# Design review: a minibinder against a YukD family protein

The target was a type VII secretion protein of the YukD family from Bacillota.

Target sequence: MDERVLVEVYVPAAGKYLEILLPVQAQLRSLHIYVAQLLEQTWGLKENSLADCCWYLEQQDILPNFQLTVQEAGIRNGERIVLL

Starting binder sequence: SLLRRALDLFIHVFRILARMVARAGDQELLDIYEEIESTIDQFRDVVDQVEEAVAEGAPESKIESLTEEAYSLARQIRDLIQRAVKLYERLMQ

Here is the predicted structure of the unmutated complex.
Amino acid sequence: MDERVLVEVYVPAAGKYLEILLPVQAQLRSLHIYVAQLLEQTWGLKENSLADCCWYLEQQDILPNFQLTVQEAGIRNGERIVLL
Amino acid sequence: SLLRRALDLFIHVFRILARMVARAGDQELLDIYEEIESTIDQFRDVVDQVEEAVAEGAPESKIESLTEEAYSLARQIRDLIQRAVKLYERLMQ
């Protein structure tokens, strides 16, 4: 059973966002690879243009450690993740 | 405005970076941090100029030029933040 949270991923450089379901047990490092590629493909961005972005959790006002899982980082439904 | 919201975002991140710099005690990270501070100051000044130009009814070409300068500074700030975070992660491995 794979619990998930619905988050909003906002990319200021593109001026766009997408709502994405994240498995709570997934590591942020692995998710970033997936999310970056998904957004690049969805928005027609240059390959790897988001690869070096870091995550800012706007409601929590933190830059989470990428080794944490979604659950360990305290990411819940409605979290707004800003890719910098 | 989008520019003012971006400024607020950068100031929040800057405060987080201050704690990272203090924890790491690394000169290269401190240098990046100081460059971020300087670039945010420039960005704030340009955002203020955009808002003033709009309020005074300045020509659209002037407003557009200032807005483009603001976007360029915002890109620089994001690049610097990315470099700082990557360096910090290496230092704290």

All structures and changes in binding described here were predicted computationally, and none was measured in the lab.

## Design 1: R5Q and M20Y

Introducing R5Q and M20Y into binder helix 1 left the predicted affinity about the same. Q5 removed a positive charge from beside target R80 but found no lasting partner. Where M20 had grazed target L63, Y20 packed against it and hydrogen-bonded to its backbone, and binder L17 also settled against it. The edits may have been neutral or may have offset each other, and neither was kept.

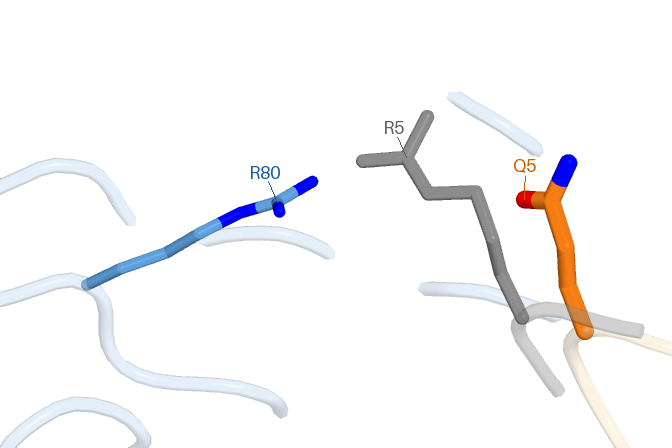
R5Q is shown near target R80, with the old side chain in gray, the new one in orange and the target in blue. Here and below, any dashes link polar atoms that lie close in one sampled model; some don't hold up in repeat predictions, and the text doesn't count them.

## Design 2: L7V

Predicted binding after L7V was essentially the same. Neither leucine nor valine at this helix 1 position held a contact with the target. Binder L2 gained packing against target Y10, but the parent sequence stayed in place.

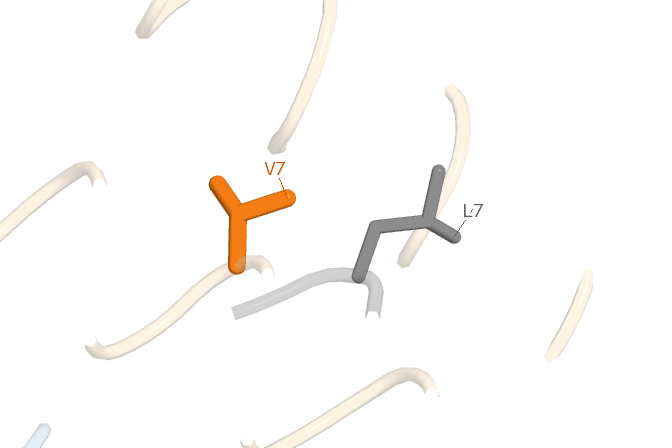
L7V is shown, with no target residue close enough to draw.

## Design 3: V13T and Q82M

The binder bearing V13T and Q82M was predicted to engage the target less tightly than the parent sequence. V13, in helix 1, had rested on target Y56 and L84, while Q82, in helix 3, had packed against L84 and hydrogen-bonded to its backbone. The variant could not be placed reliably and was dropped. Threonine brings polarity to a hydrophobic contact and methionine lacks glutamine's hydrogen-bonding amide, so either edit could have been responsible.

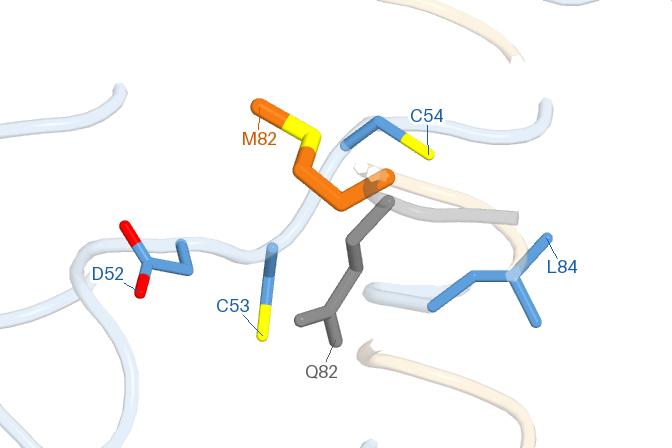
Q82M is shown with target D52, C53, C54 and L84.

## Design 4: V85R

The computed binding call for V85R was a loss. V85, in binder helix 3, had only brushed target C54 and L63, and the variant's position on the target was uncertain. A long, charged side chain may have been hard to fit beside these nonpolar residues. Valine was retained.

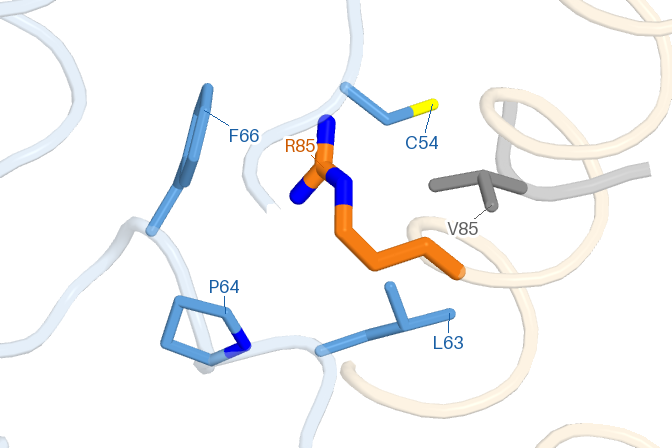
V85R is shown with target C54, L63, P64 and F66.

## Design 5: K86Y

In predicted binding, the K86Y variant was impaired. K86, in binder helix 3, had lain against target D52 and formed a salt bridge with it. No dependable arrangement emerged with tyrosine, so a poor match between its bulky ring and that acidic loop residue was only an inference. The edit was discarded.

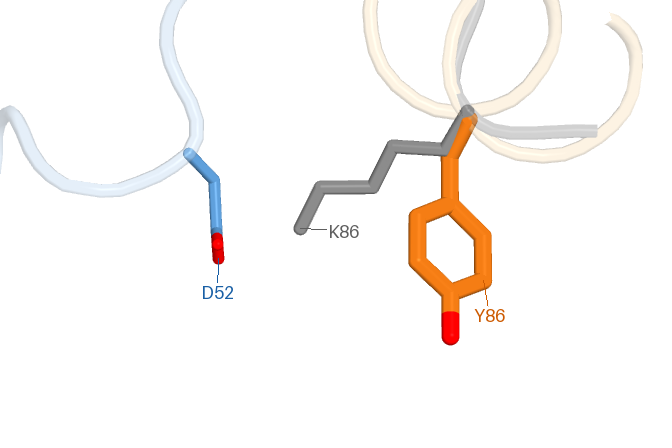
K86Y is shown near target D52, with the variant laid onto the earlier design's pose.

## Design 6: R78Y

Introducing R78Y into the binder decreased its predicted affinity. R78, in helix 3, had packed against target A13, whereas the tyrosine variant had no well-defined placement. A rigid ring may have fitted this spot less well than a flexible chain. The parent sequence was retained.

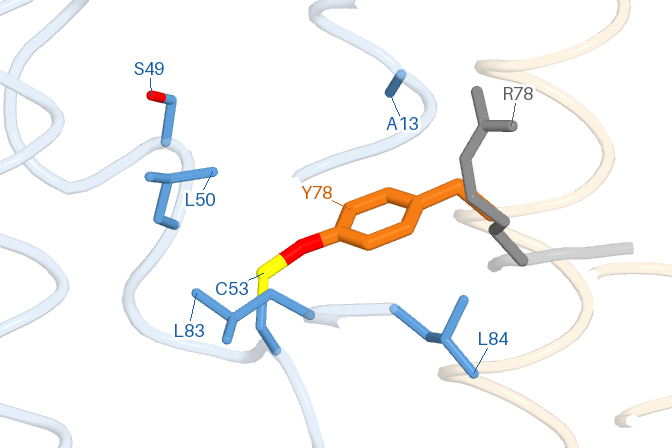
R78Y is shown with target A13, S49, L50, C53, L83 and L84.

## Design 7: H12Y and L17K

Modelled binding after H12Y and L17K was far weaker. Both helix 1 positions had made only glancing contact, H12 with target Y56 and D61, and L17 with target L63. The variant could not be positioned with confidence and was rejected. A charge beside the target's leucine or a larger ring at binder position 12 might have been costly, but the two effects were not separated.

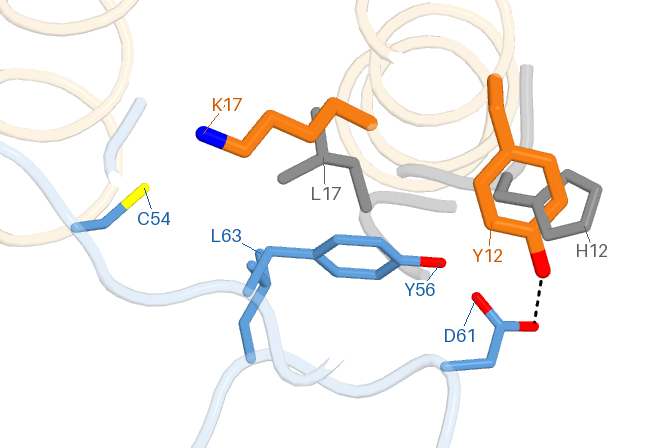
H12Y and L17K are shown with target C54, Y56, D61 and L63.

## Design 8: I11E

The binding prediction for I11E was a large gain. Neither isoleucine nor glutamate at this helix 1 position made a persistent contact with the target, so the contacts did not explain the result. An indirect effect on the binder's fold or surface charge was possible. This design became the parent sequence.

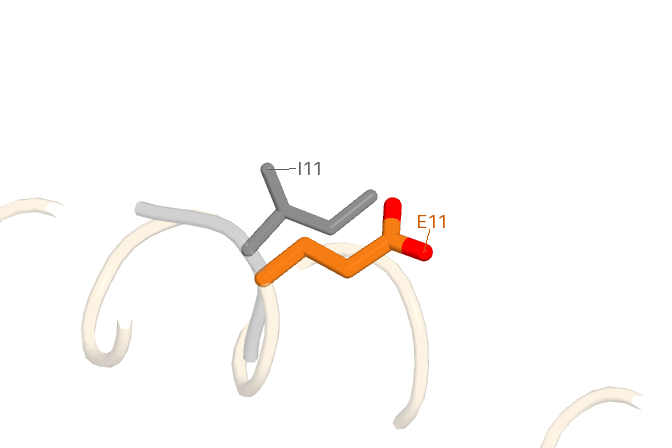
I11E is shown, with no target residue near enough to appear.

## Design 9: M20Q

Binding-wise, the M20Q variant was predicted to be impaired. Methionine and glutamine both just reached target L63 from binder helix 1, so the contacts offered little explanation. A polar amide may have suited that leucine less well than methionine or the tyrosine of design 1, both of which offer more nonpolar surface. M20 stayed.

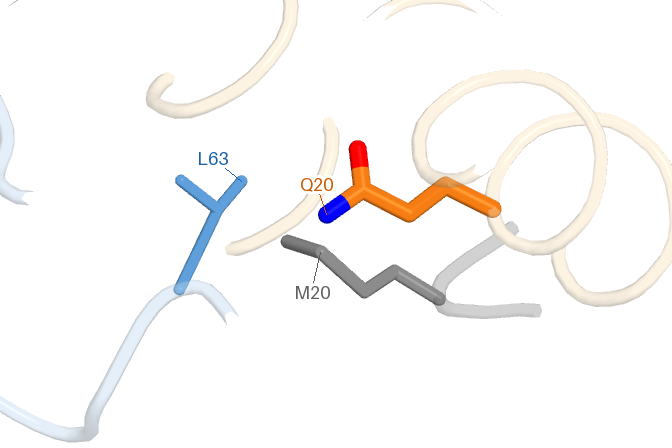
M20Q is shown beside target L63.

## Design 10: R78Q

Introducing R78Q into the binder greatly increased its predicted affinity. In the parent sequence R78 packed against target A13 and L84, and Q78 kept both partners. With no new contact to account for the gain, a plausible reading was that this nonpolar spot preferred a modest, neutral side chain to charged arginine or the bulky tyrosine of design 6. R78Q joined I11E in the parent sequence.

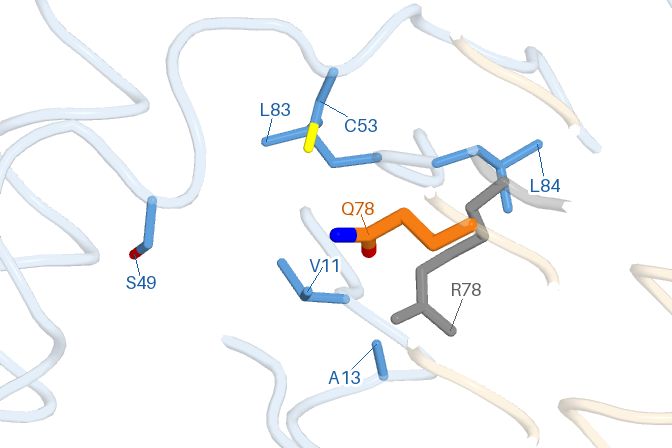
R78Q is shown with target V11, A13, S49, C53, L83 and L84.

## Design 11: Y71L

Computed binding after Y71L was weaker. Y71, in binder helix 3, had lain against target G15, whereas leucine only skimmed the stretch from P12 to G15. Packing was also lost between binder L2 and target G15, and between binder A6 and target P12. Glycine leaves the backbone exposed, and a flat ring probably covered it better than a branched chain. The edit was not kept.

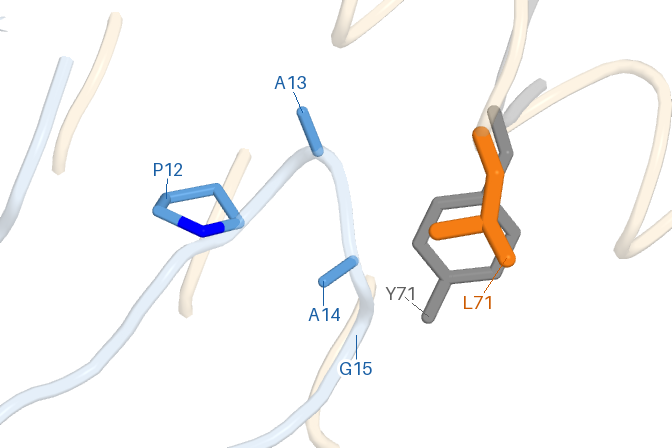
Y71L is shown with target P12, A13, A14 and G15.

## Design 12: Y71T

The binder bearing Y71T was predicted to engage the target far less tightly than the parent sequence. Threonine gave up the packing on target G15 and made only faint contact with A13. Binder L2 also lost its packing on target Y10 and Y17, as did binder A6 on target P12. Alongside Y71L, this suggested that the penalty grew as the side chain shrank, and that Y71 helped seat the start of helix 1. Tyrosine was retained.

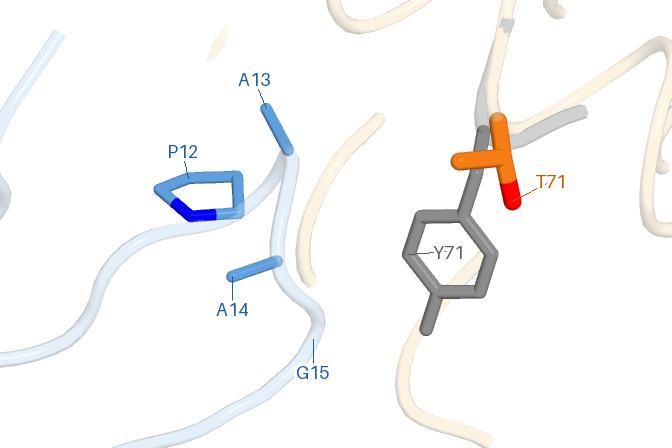
Y71T is shown with the target stretch from P12 to G15.

## Design 13: R5N

The computed binding call for R5N was a large loss. In this parent sequence, binder R5 formed salt bridges with target E8 and E58 and packed against Y10, despite the like charge of nearby R80. N5 made only a hydrogen bond to target R80, and binder L2 lost its packing on target Y10 and Y17. The edit was rejected.

Arginine's reach and charge probably outweighed the repulsion. The salt bridges had been absent from the starting complex, which may explain why R5Q was tolerated in design 1, although M20Y accompanied it there.

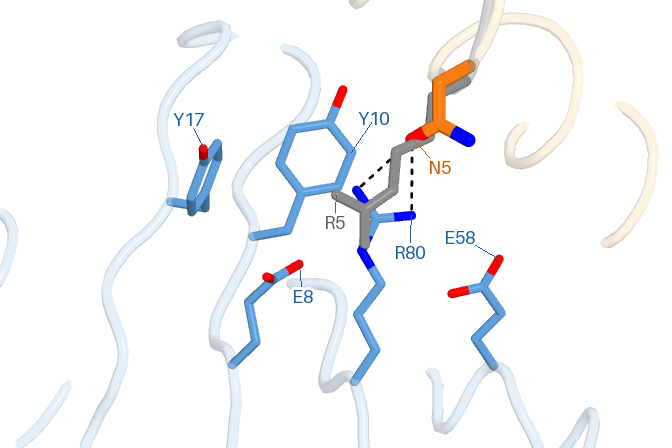
R5N is shown with target E8, Y10, Y17, E58 and R80.

## Design 14: L9G

In modelled binding, the L9G variant was impaired. L9, in binder helix 1, had nestled among target Y10, Y56, E58 and V82, while glycine scarcely reached Y10 and P12. The binder shifted, bringing its F10 onto target A13, its V13 onto target P12 and its H12 into a hydrogen bond with target E58. Binder L2, however, lost its contacts with target Y10 and G15. The new contacts apparently could not replace a central hydrophobic side chain, and the edit was dropped.

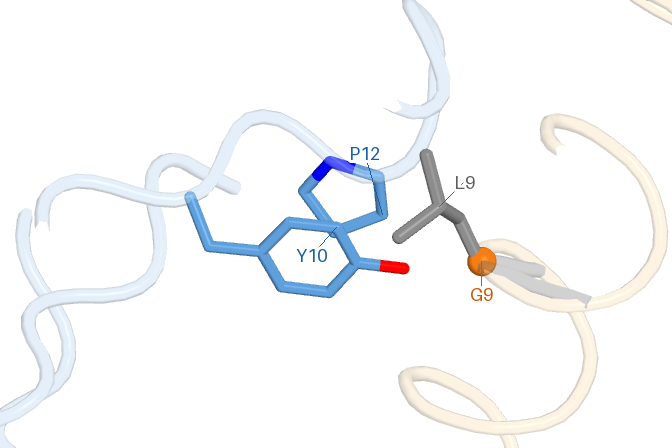
L9G is shown near target Y10 and P12, with the old binder laid onto the new pose.

## Design 15: L2E

Introducing L2E into the binder sharply decreased its predicted affinity. At the start of helix 1, L2 had packed against target Y10, G15 and Y17. Glutamate preserved the backbone hydrogen bond to Y10 but none of that packing, and binder K86 also lost its packing on target D52. The target's two aromatic rings probably favored a hydrophobic partner over a carboxylate. Leucine stayed.

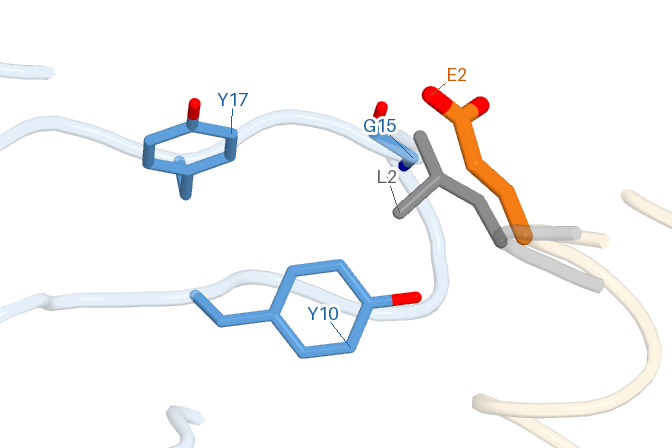
L2E is shown with target Y10, G15 and Y17.

## Design 16: K86H

Predicted binding after K86H was about the same. Histidine still lay against target D52, though without the salt bridge, and binder V85 gained packing on target C54. The salt bridge therefore appeared dispensable here, which suggested that lost charge alone had not explained the K86Y result. The parent sequence kept K86.

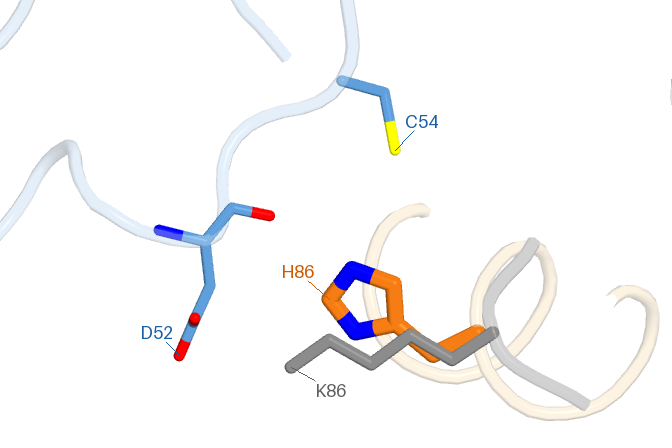
K86H is shown with target D52 and C54.

## Design 17: A6S

The binder bearing A6S was expected to engage the target about as tightly as the parent sequence. Serine, in helix 1, kept alanine's packing on target P12 and added hydrogen bonds to target Y10 and the P12 backbone. Binder Y71 gained packing on target A14, while binder L2 lost it on target G15. The new bonds may only have repaid the cost of taking a hydroxyl out of water. The edit was not carried forward.

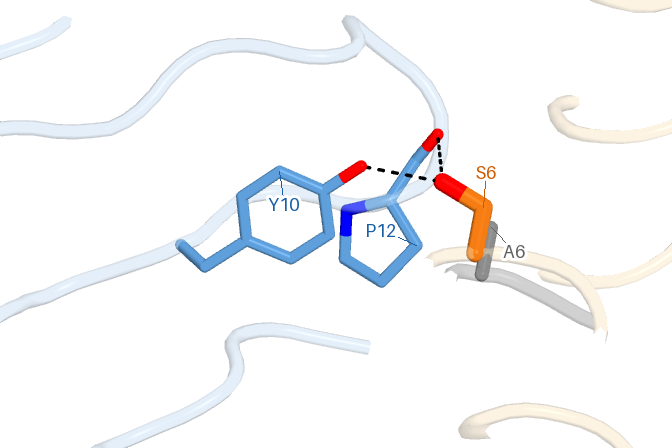
A6S is shown with target Y10 and P12.

## Design 18: V13M and K86Y

The binding prediction for V13M with K86Y was a loss. Binder M13 kept valine's contact with target L84 but traded Y56 for L63, and binder Y86 lost both the packing and the salt bridge with target D52. Binder I16 also came away from target D61, I62 and L63, perhaps displaced by the longer methionine. Because K86Y alone had been unfavorable in an earlier parent sequence, the loss could not be assigned to V13M. Neither edit was kept.

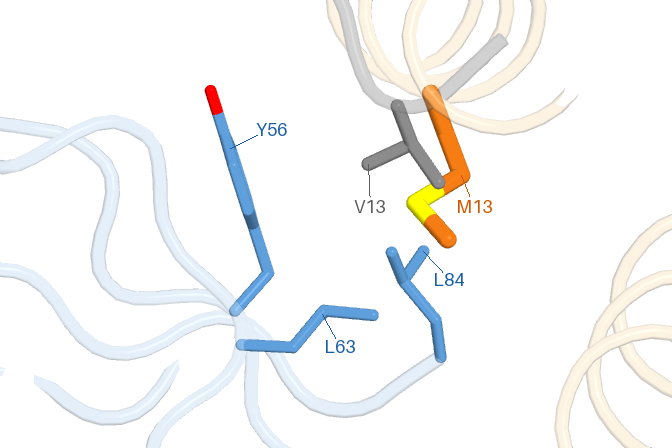
V13M is shown with target Y56, L63 and L84.

## Design 19: L9I and H12R

Binding-wise, the variant with L9I and H12R was predicted to be improved. In helix 1, I9 kept leucine's packing on target Y10, Y56, E58 and V82, and R12, like histidine, only brushed target Y56 and D61. Elsewhere, binder D8 came near the like-charged target E58, binder A6 lost its packing on target P12, and binder I16 lost its packing on target D61. These contacts did not explain the gain, and neither edit was tested alone. Both were carried forward.

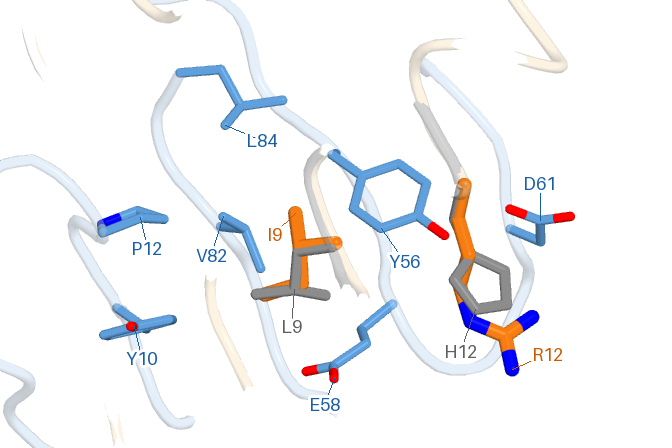
L9I and H12R are shown with target Y10, P12, Y56, E58, D61, V82 and L84.

## The final binder and the target's preferences

Design 19 was the best overall. It carried L9I, I11E, H12R and R78Q, had a confidently modelled interface, and was predicted to bind far better than the starting binder.

Final binder sequence: SLLRRALDIFERVFRILARMVARAGDQELLDIYEEIESTIDQFRDVVDQVEEAVAEGAPESKIESLTEEAYSLARQIQDLIQRAVKLYERLMQ

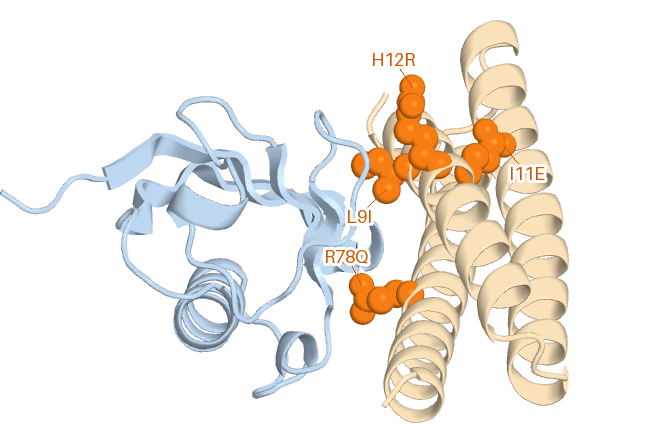
The whole final complex is shown with the target in pale blue, the binder in pale orange and the side chains that differ from the start as orange spheres.

The predictions favored a largely hydrophobic face on binder helix 1. Leucine at position 2 covered target Y10 and Y17, and a branched aliphatic side chain at position 9 sat among target Y10, Y56, E58 and V82. Binder F10, V13 and I16 extended that face across target P12, Y56, I62, L63 and L84. Arginine was favored at position 5, where it reached target E8 and E58.

On binder helix 3, the predictions favored tyrosine at position 71 over target G15, and neutral glutamine at position 78 against target A13 and L84. Binder Q82 supplied a hydrogen bond to the backbone of target L84, although it was never edited alone, and either lysine or histidine served at position 86 beside target D52. Binder E11 and the pairing of I9 with R12 were also favored, for reasons the contacts did not reveal.

The predictions argued against much smaller side chains at binder positions 5, 9 and 71, glutamate at 2, glutamine at 20, arginine at 85, and tyrosine at 78 or 86. Designs that added hydrogen bonds from positions 6 or 20 brought no predicted gain, whereas losing established packing was often costly.